Side-chain replacements in a minibinder against a HIT family protein

This site on a HIT family protein consists largely of loops, where greasy side chains and prolines lie among charged residues and exposed backbone. The chemical problem is to cover the nonpolar surface without stranding the polar groups beside it. All structures and effects here come from comparing computed models of the interface, and none is measured.

Target sequence: MATIFTKIINGEIPGTFVYQDDVCVAFLDVSPMTEGHTMVVPREEISHWIDADQDLLDHLMAVARQIGRAQQEALDCERIGLLVVGYEVPHLHIHVLPTNSMDDFDISDRAPMQTPEQLAGPAEKIRRALERKS

Starting 91-residue binder, the first incumbent: MKIKNRYDLLDYLFESIEEYIEEGESLETDEEIEDFVNSPDKKEKFKEYLLENGDIDEEFLDLFDEDFEPLMKNLAVYLKEKRRRRRRRRR

Computed backbone of the complex, before any changes:
Amino acid sequence: MATIFTKIINGEIPGTFVYQDDVCVAFLDVSPMTEGHTMVVPREEISHWIDADQDLLDHLMAVARQIGRAQQEALDCERIGLLVVGYEVPHLHIHVLPTNSMDDFDISDRAPMQTPEQLAGPAEKIRRALERKS
Amino acid sequence: MKIKNRYDLLDYLFESIEEYIEEGESLETDEEIEDFVNSPDKKEKFKEYLLENGDIDEEFLDLFDEDFEPLMKNLAVYLKEKRRRRRRRRR
């Protein structure tokens, strides 16, 4: 059975994408921990990140780094945080978070679900920053 | 399956709308879609459907209530996009 992230990747469920290639995608979290909270997600369904092939992990981290640089350019943040968790969706995803303090890493203190309109601004800023770096 | 978080909810929502349409709701035009997602009576009927047919964790019910309006806006975007893709394929 396909995970919700596979359904988002396939267009069966809407997503606010900022990056796509043959290996992975990146889209905004619908209940962000911070503005611009993005997830890097492989097209391959792997539940736990430590089971992924090294080549895949290298690629995902490279993409996460590109996203983080775009976020730092486009959004007001001091540092880019990374989290890999997996308890809610058993499909490997790297959370890439614009942050300004340790308080921004509180998983229990997330925004209410955002609409596509609310996510569009941060997404466009990230996309433009990514285009300038390519 | 038990719906315990926003991603479970999204998964359930988009599967449920396909069943709900099969049971008689017409969502073929932008106007029908907008009426559906903005009409208090239609929203309440769909919300009742979701509650009756889904195993929503008791601890998540307050967040479900909070998320319902954004959910319907996400659904409207999805339904309009799905309709546009079907029309392009016919041409």

Mutant 1. Lysine goes in place of Tyr7, in the binder's first helix. The tyrosine lies against target Ile4, Phe5 and Val89 and hydrogen-bonds to Asp29 and the Val30 backbone. Affinity is estimated to be close to the incumbent's, so tyrosine stays. Lysine keeps those nonpolar neighbors, adds target Met39 and forms a salt bridge with Asp29, perhaps offsetting the loss of Val30 and the nearby positive charge of Arg110.

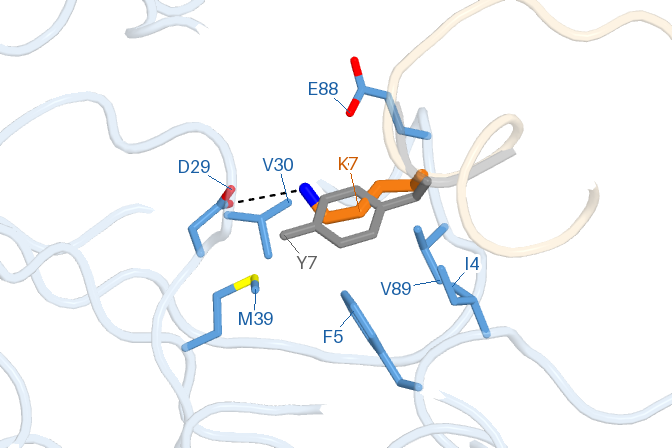
Lysine (orange) in place of binder Tyr7 (gray), with target residues in blue, including Ile4, Phe5, Asp29 and Val89. In every panel, a dashed line is a polar contact in that particular model; a bond that most other predictions lack is treated as absent in the text.

Mutant 2. Proline goes in place of Asn5, a binder loop residue resting on target Glu88. The predicted outcome for engagement is a loss. Proline only grazes Glu88, while binder Tyr7 loses its hydrogen bond to target Asp29 and binder Leu10 leaves target Ile4. A stiffer loop may shift the adjoining helix.

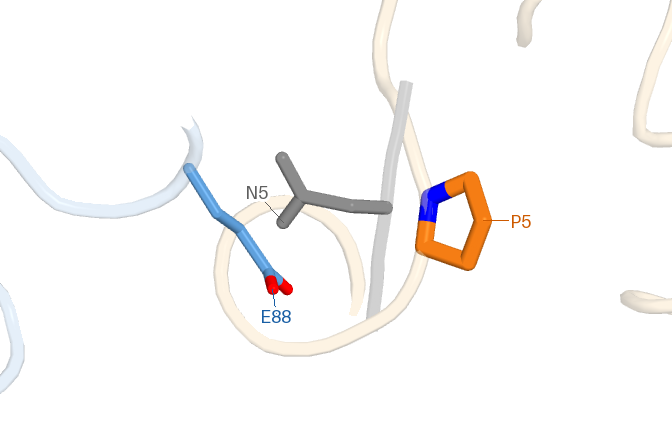
Proline in place of binder Asn5, with target Glu88.

Mutant 3. Histidine goes in place of binder Tyr7, whose target partners are Ile4, Phe5, Asp29, Val30 and Val89. The binder is predicted to bind about as before, and tyrosine stays. Histidine retains Ile4, Phe5 and Val89 without the hydrogen bonds. Lysine covers the same patch, suggesting that this coverage matters more than the polar links.

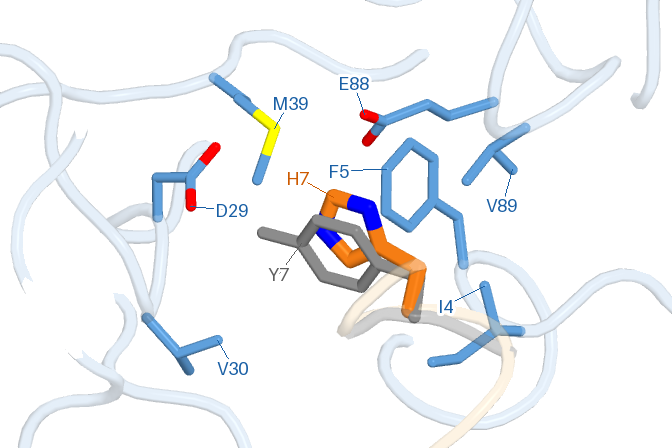
Histidine in place of binder Tyr7, with target Ile4, Phe5, Asp29, Val30 and Val89.

Mutant 4. Asparagine goes in place of Glu66, which touches target Pro112 from the binder's fourth helix. Once it is introduced, the modelled interaction persists essentially unaltered, and the incumbent stands. Asparagine makes no lasting contact, so the touch on Pro112 probably contributes little.

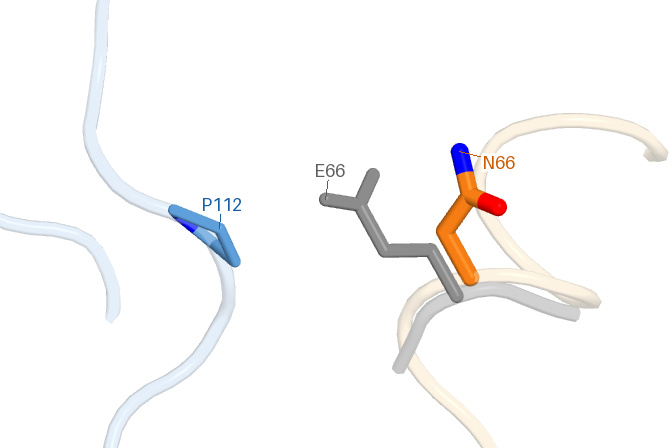
Asparagine in place of binder Glu66, with target Pro112.

Mutant 5. Leucine goes in place of Phe14, in the binder's first helix, whose ring covers target Ile13 and Pro14. Estimated affinity is lower than the incumbent's. Leucine keeps Ile13 but misses Pro14, and binder Leu10 loses target Val30. Aromatic faces stack well on proline, and the smaller leucine probably cannot span the patch.

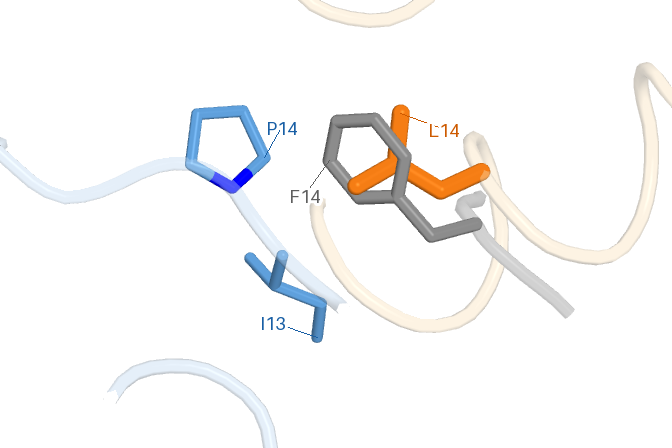
Leucine in place of binder Phe14, with target Ile13 and Pro14.

Mutant 6. Isoleucine goes in place of Val77, which meets target Pro116 from the binder's fourth helix. The computed outcome is no real change, and valine stays. Isoleucine meets the same proline, and its extra carbon finds no new partner.

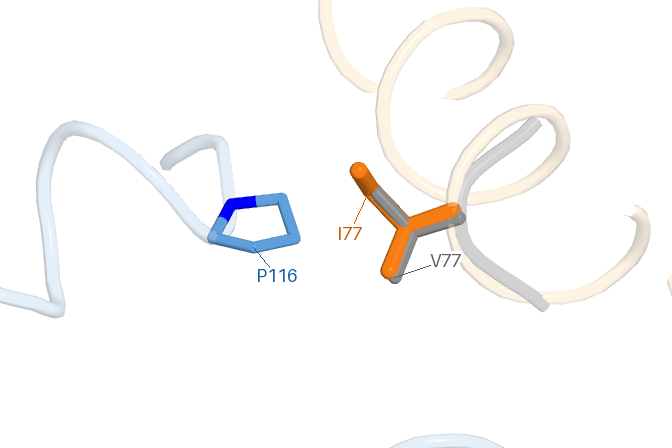
Isoleucine in place of binder Val77, with target Pro116.

Mutant 7. Lysine goes in place of Asp67, in the binder's fourth helix, which sits against target Met113 and hydrogen-bonds to its backbone. The binder is now predicted to bind less readily. Lysine merely brushes target Pro112, and binder Arg6 loses both target Met113 and its hydrogen bond to Ser31. A carboxylate can accept a backbone amide's hydrogen and lysine's ammonium cannot, which likely explains part of the loss.

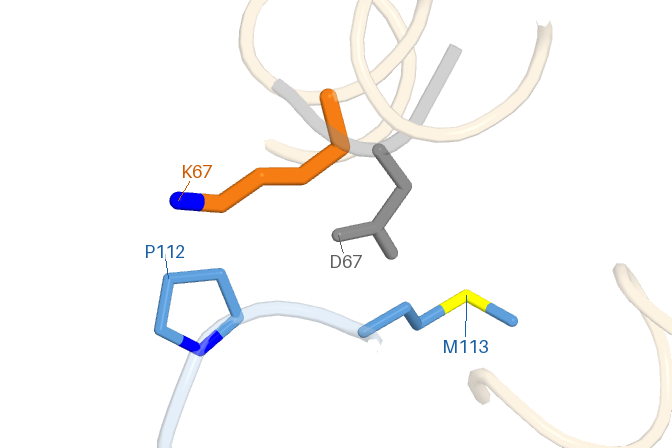
Lysine in place of binder Asp67, with target Pro112 and Met113.

Mutant 8. Leucine goes in place of Pro70, which contacts target Met113 from the binder's fourth helix. With it, the modelled interaction stays about the same, and the incumbent stands. Leucine only skims target Pro112, Met113 and Thr115, and binder Glu66 leaves Pro112. The added bulk apparently finds no snug seat.

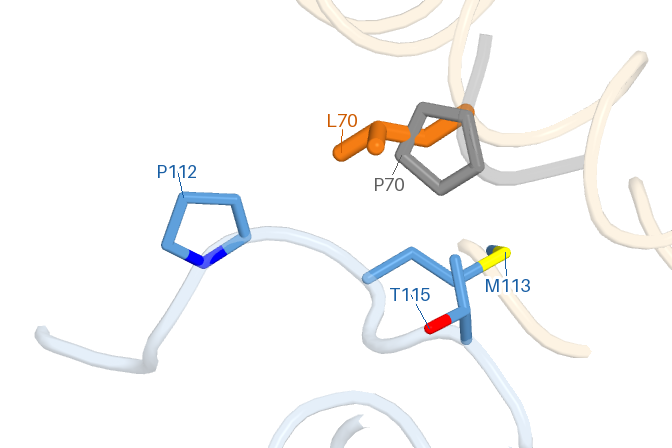
Leucine in place of binder Pro70, with target Pro112, Met113 and Thr115.

Mutant 9. Methionine goes in place of Leu10, in the binder's first helix, which nestles among target Ile4, Val30 and Met113. Estimated affinity is near the incumbent's, so leucine stays. Methionine holds Val30 and Met113 but drops Ile4, while binder Tyr7 rests less on Val30. A nonpolar chain of similar size seems to suffice.

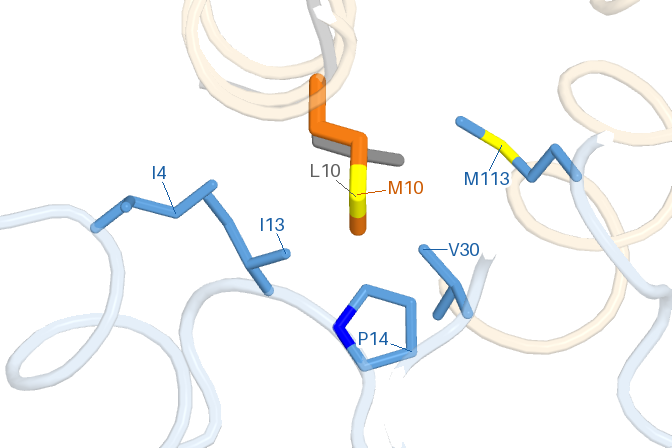
Methionine in place of binder Leu10, with target Ile4, Val30 and Met113.

Mutant 10. Alanine goes in place of binder Pro70, which lies against target Met113. The predicted outcome is an improvement, and this mutant becomes the incumbent. Alanine keeps Met113, and binder Leu10 slips off target Ile4, so the contacts do not explain the gain. Possibly alanine restores the helical amide hydrogen that proline lacks while staying small enough to fit, as leucine may not.

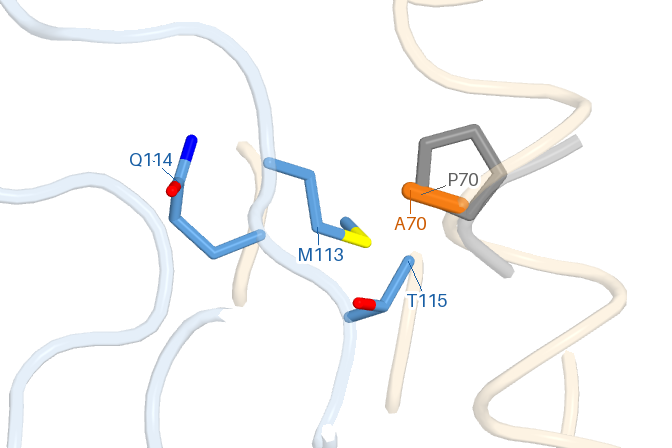
Alanine in place of binder Pro70, with target Met113, Gln114 and Thr115.

Mutant 11. Glutamate goes in place of binder Asp67, the hydrogen-bond partner of the target's Met113 backbone. The binder is expected to bind less readily than the incumbent. Glutamate gives up Met113 for target Pro112, which binder Glu66 loses. The charge is unchanged, so the bond probably needs aspartate's short reach as well.

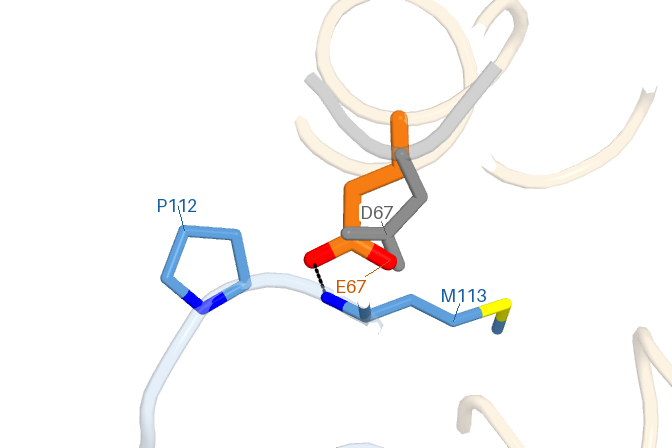
Glutamate in place of binder Asp67, with target Pro112 and Met113.

Mutant 12. Glutamine goes in place of the binder's new Ala70, beside target Met113. Once it is introduced, the modelled interaction weakens. Glutamine touches both Met113 and Thr115 of the target but makes no hydrogen bond. As with leucine, extra length appears not to help, and the amide may shed water without compensation.

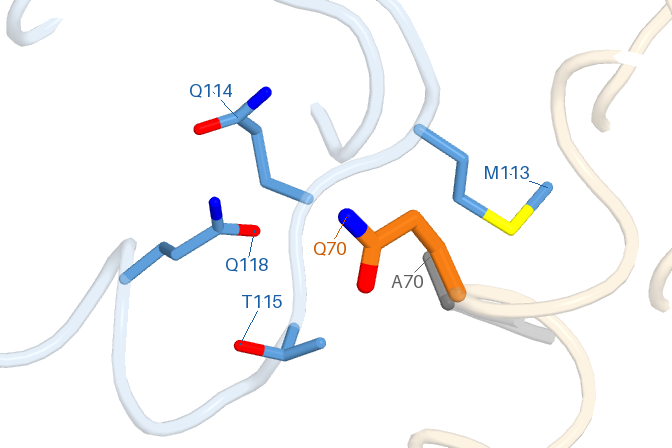
Glutamine in place of binder Ala70, with target Met113, Gln114, Thr115 and Gln118.

Mutant 13. Methionine goes in place of Leu9, in the binder's first helix, which scarcely reaches target Met113. Affinity is estimated to roughly match the incumbent's, and leucine stays. Methionine has no consistent target partner, suggesting a position at the margin of the interface.

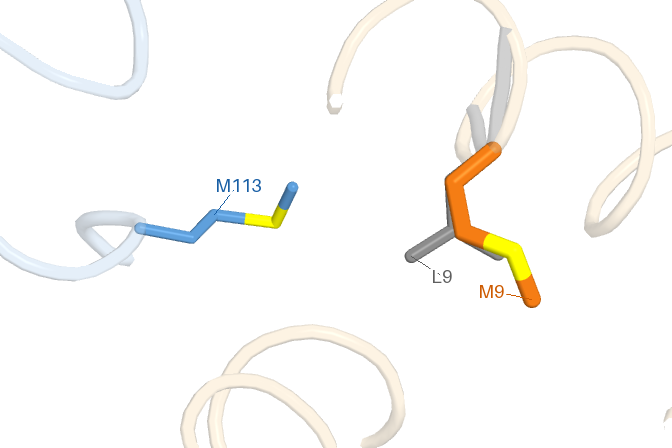
Methionine in place of binder Leu9, with target Met113.

Mutant 14. Glutamate goes in place of binder Leu10, which in the incumbent contacts target Val30 and Met113. The predicted outcome is a large loss. Glutamate abandons both for target Ile4 and Ile13, and binder Tyr7 loses all contact with target Val30, including the backbone hydrogen bond. The likely cost is burying a charge among greasy side chains.

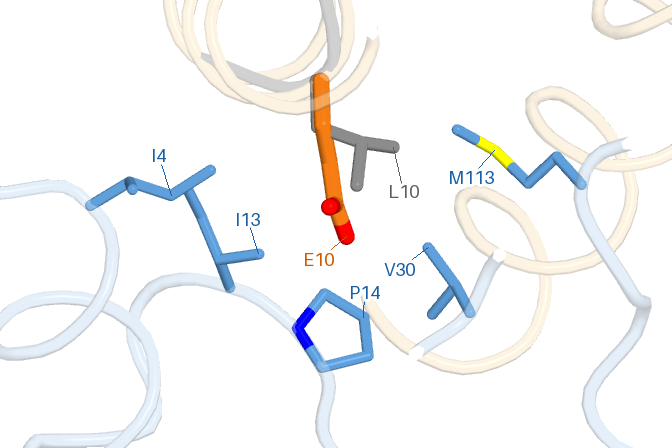
Glutamate in place of binder Leu10, with target Ile4, Ile13, Val30 and Met113.

Mutant 15. Methionine goes in place of Glu81, in the binder's fourth helix, which has no persistent contact with the target. The binder is now predicted to bind more readily, and this mutant becomes the incumbent, retaining Ala70. Methionine lies along target Gly11, Glu12, Ile13 and Pro14, and binder Val77 also gains Pro14. A flexible nonpolar chain plausibly covers this loop better than a carboxylate, which Glu12 may repel.

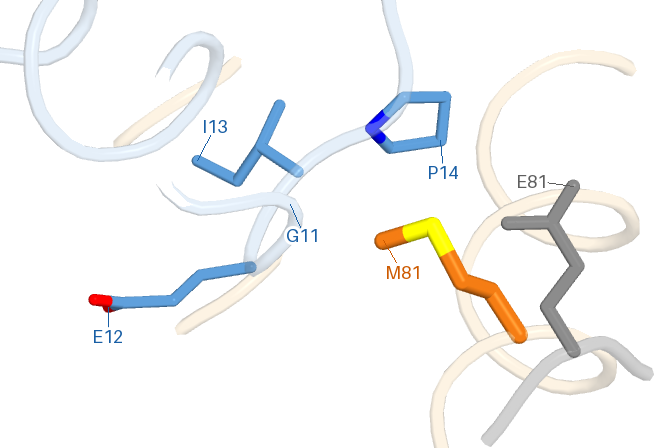
Methionine in place of binder Glu81, with target Gly11, Glu12, Ile13 and Pro14.

Mutant 16. Tyrosine goes in place of binder Leu10, the neighbor of target Val30 and Met113. With it, the computed interaction weakens. Tyrosine keeps Met113, reaches target Ile4 and Ile13 and hydrogen-bonds to the Pro14 backbone, but leaves Val30. Binder Tyr7 loses its bond to the Val30 backbone, and binder Met81 loses target Glu12. The ring is probably too bulky for a space that suits leucine or methionine.

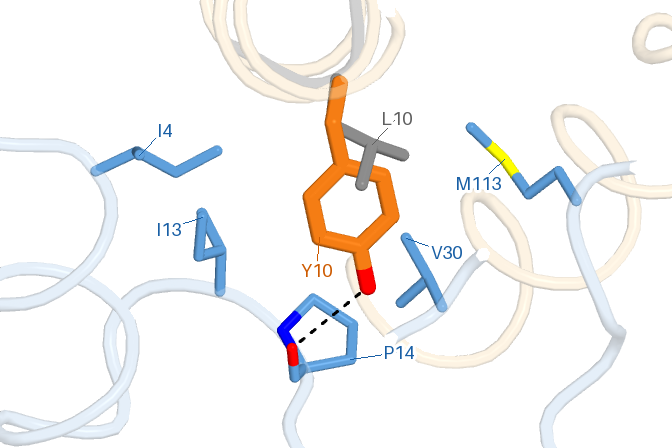
Tyrosine in place of binder Leu10, with target Ile4, Ile13, Pro14, Val30 and Met113.

Mutant 17. Histidine goes in place of Asn74, in the binder's fourth helix, which touches target Pro116 and hydrogen-bonds to the Gln114 backbone. Estimated affinity is higher than the incumbent's, and the replacement is kept. Histidine preserves both interactions and adds target Met113. Its ring seems to supply more covering surface while still satisfying the backbone.

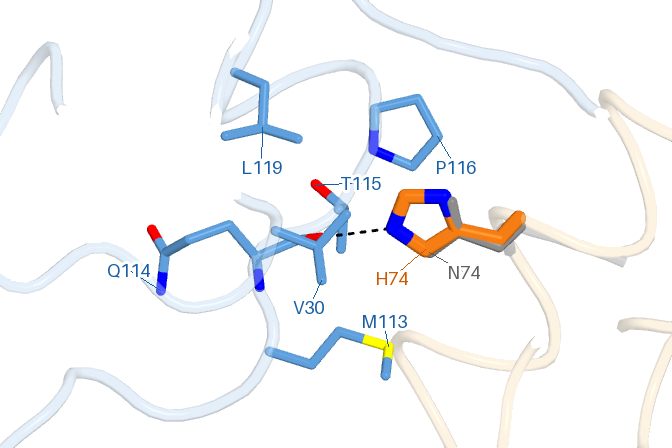
Histidine in place of binder Asn74, with target Met113, Gln114 and Pro116.

The best design overall carries Ala70, Met81 and His74. Its predicted binding is far better than the starting binder's, with a confidently modelled interface.

Final sequence: MKIKNRYDLLDYLFESIEEYIEEGESLETDEEIEDFVNSPDKKEKFKEYLLENGDIDEEFLDLFDEDFEALMKHLAVYLKMKRRRRRRRRR

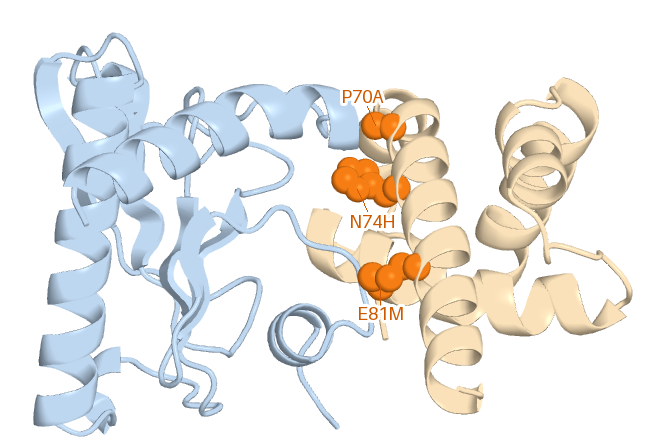
The final complex, target pale blue and binder pale orange, with side chains that differ from the start as orange spheres.

For this target, the predictions favor nonpolar cover with precisely placed backbone hydrogen bonds. On the binder's first helix, position 10 wants leucine or methionine against target Val30 and Met113, and position 14 prefers phenylalanine to leucine over Ile13 and Pro14. Position 7 accepts tyrosine, histidine or lysine against target Ile4, Phe5 and Val89.

On the binder's fourth helix, the models favor short Asp67 at the target's Met113 backbone, small Ala70 beside Met113, hydrogen-bonding His74 at the Gln114 backbone, and flexible Met81 along the loop from Gly11 to Pro14. Binder positions 9, 66 and 77 tolerate the replacements tried. The predictions disfavor proline at binder position 5, leucine at 14, longer charged chains at 67, glutamine at 70, tyrosine at 10 and, most of all, a buried carboxylate at 10.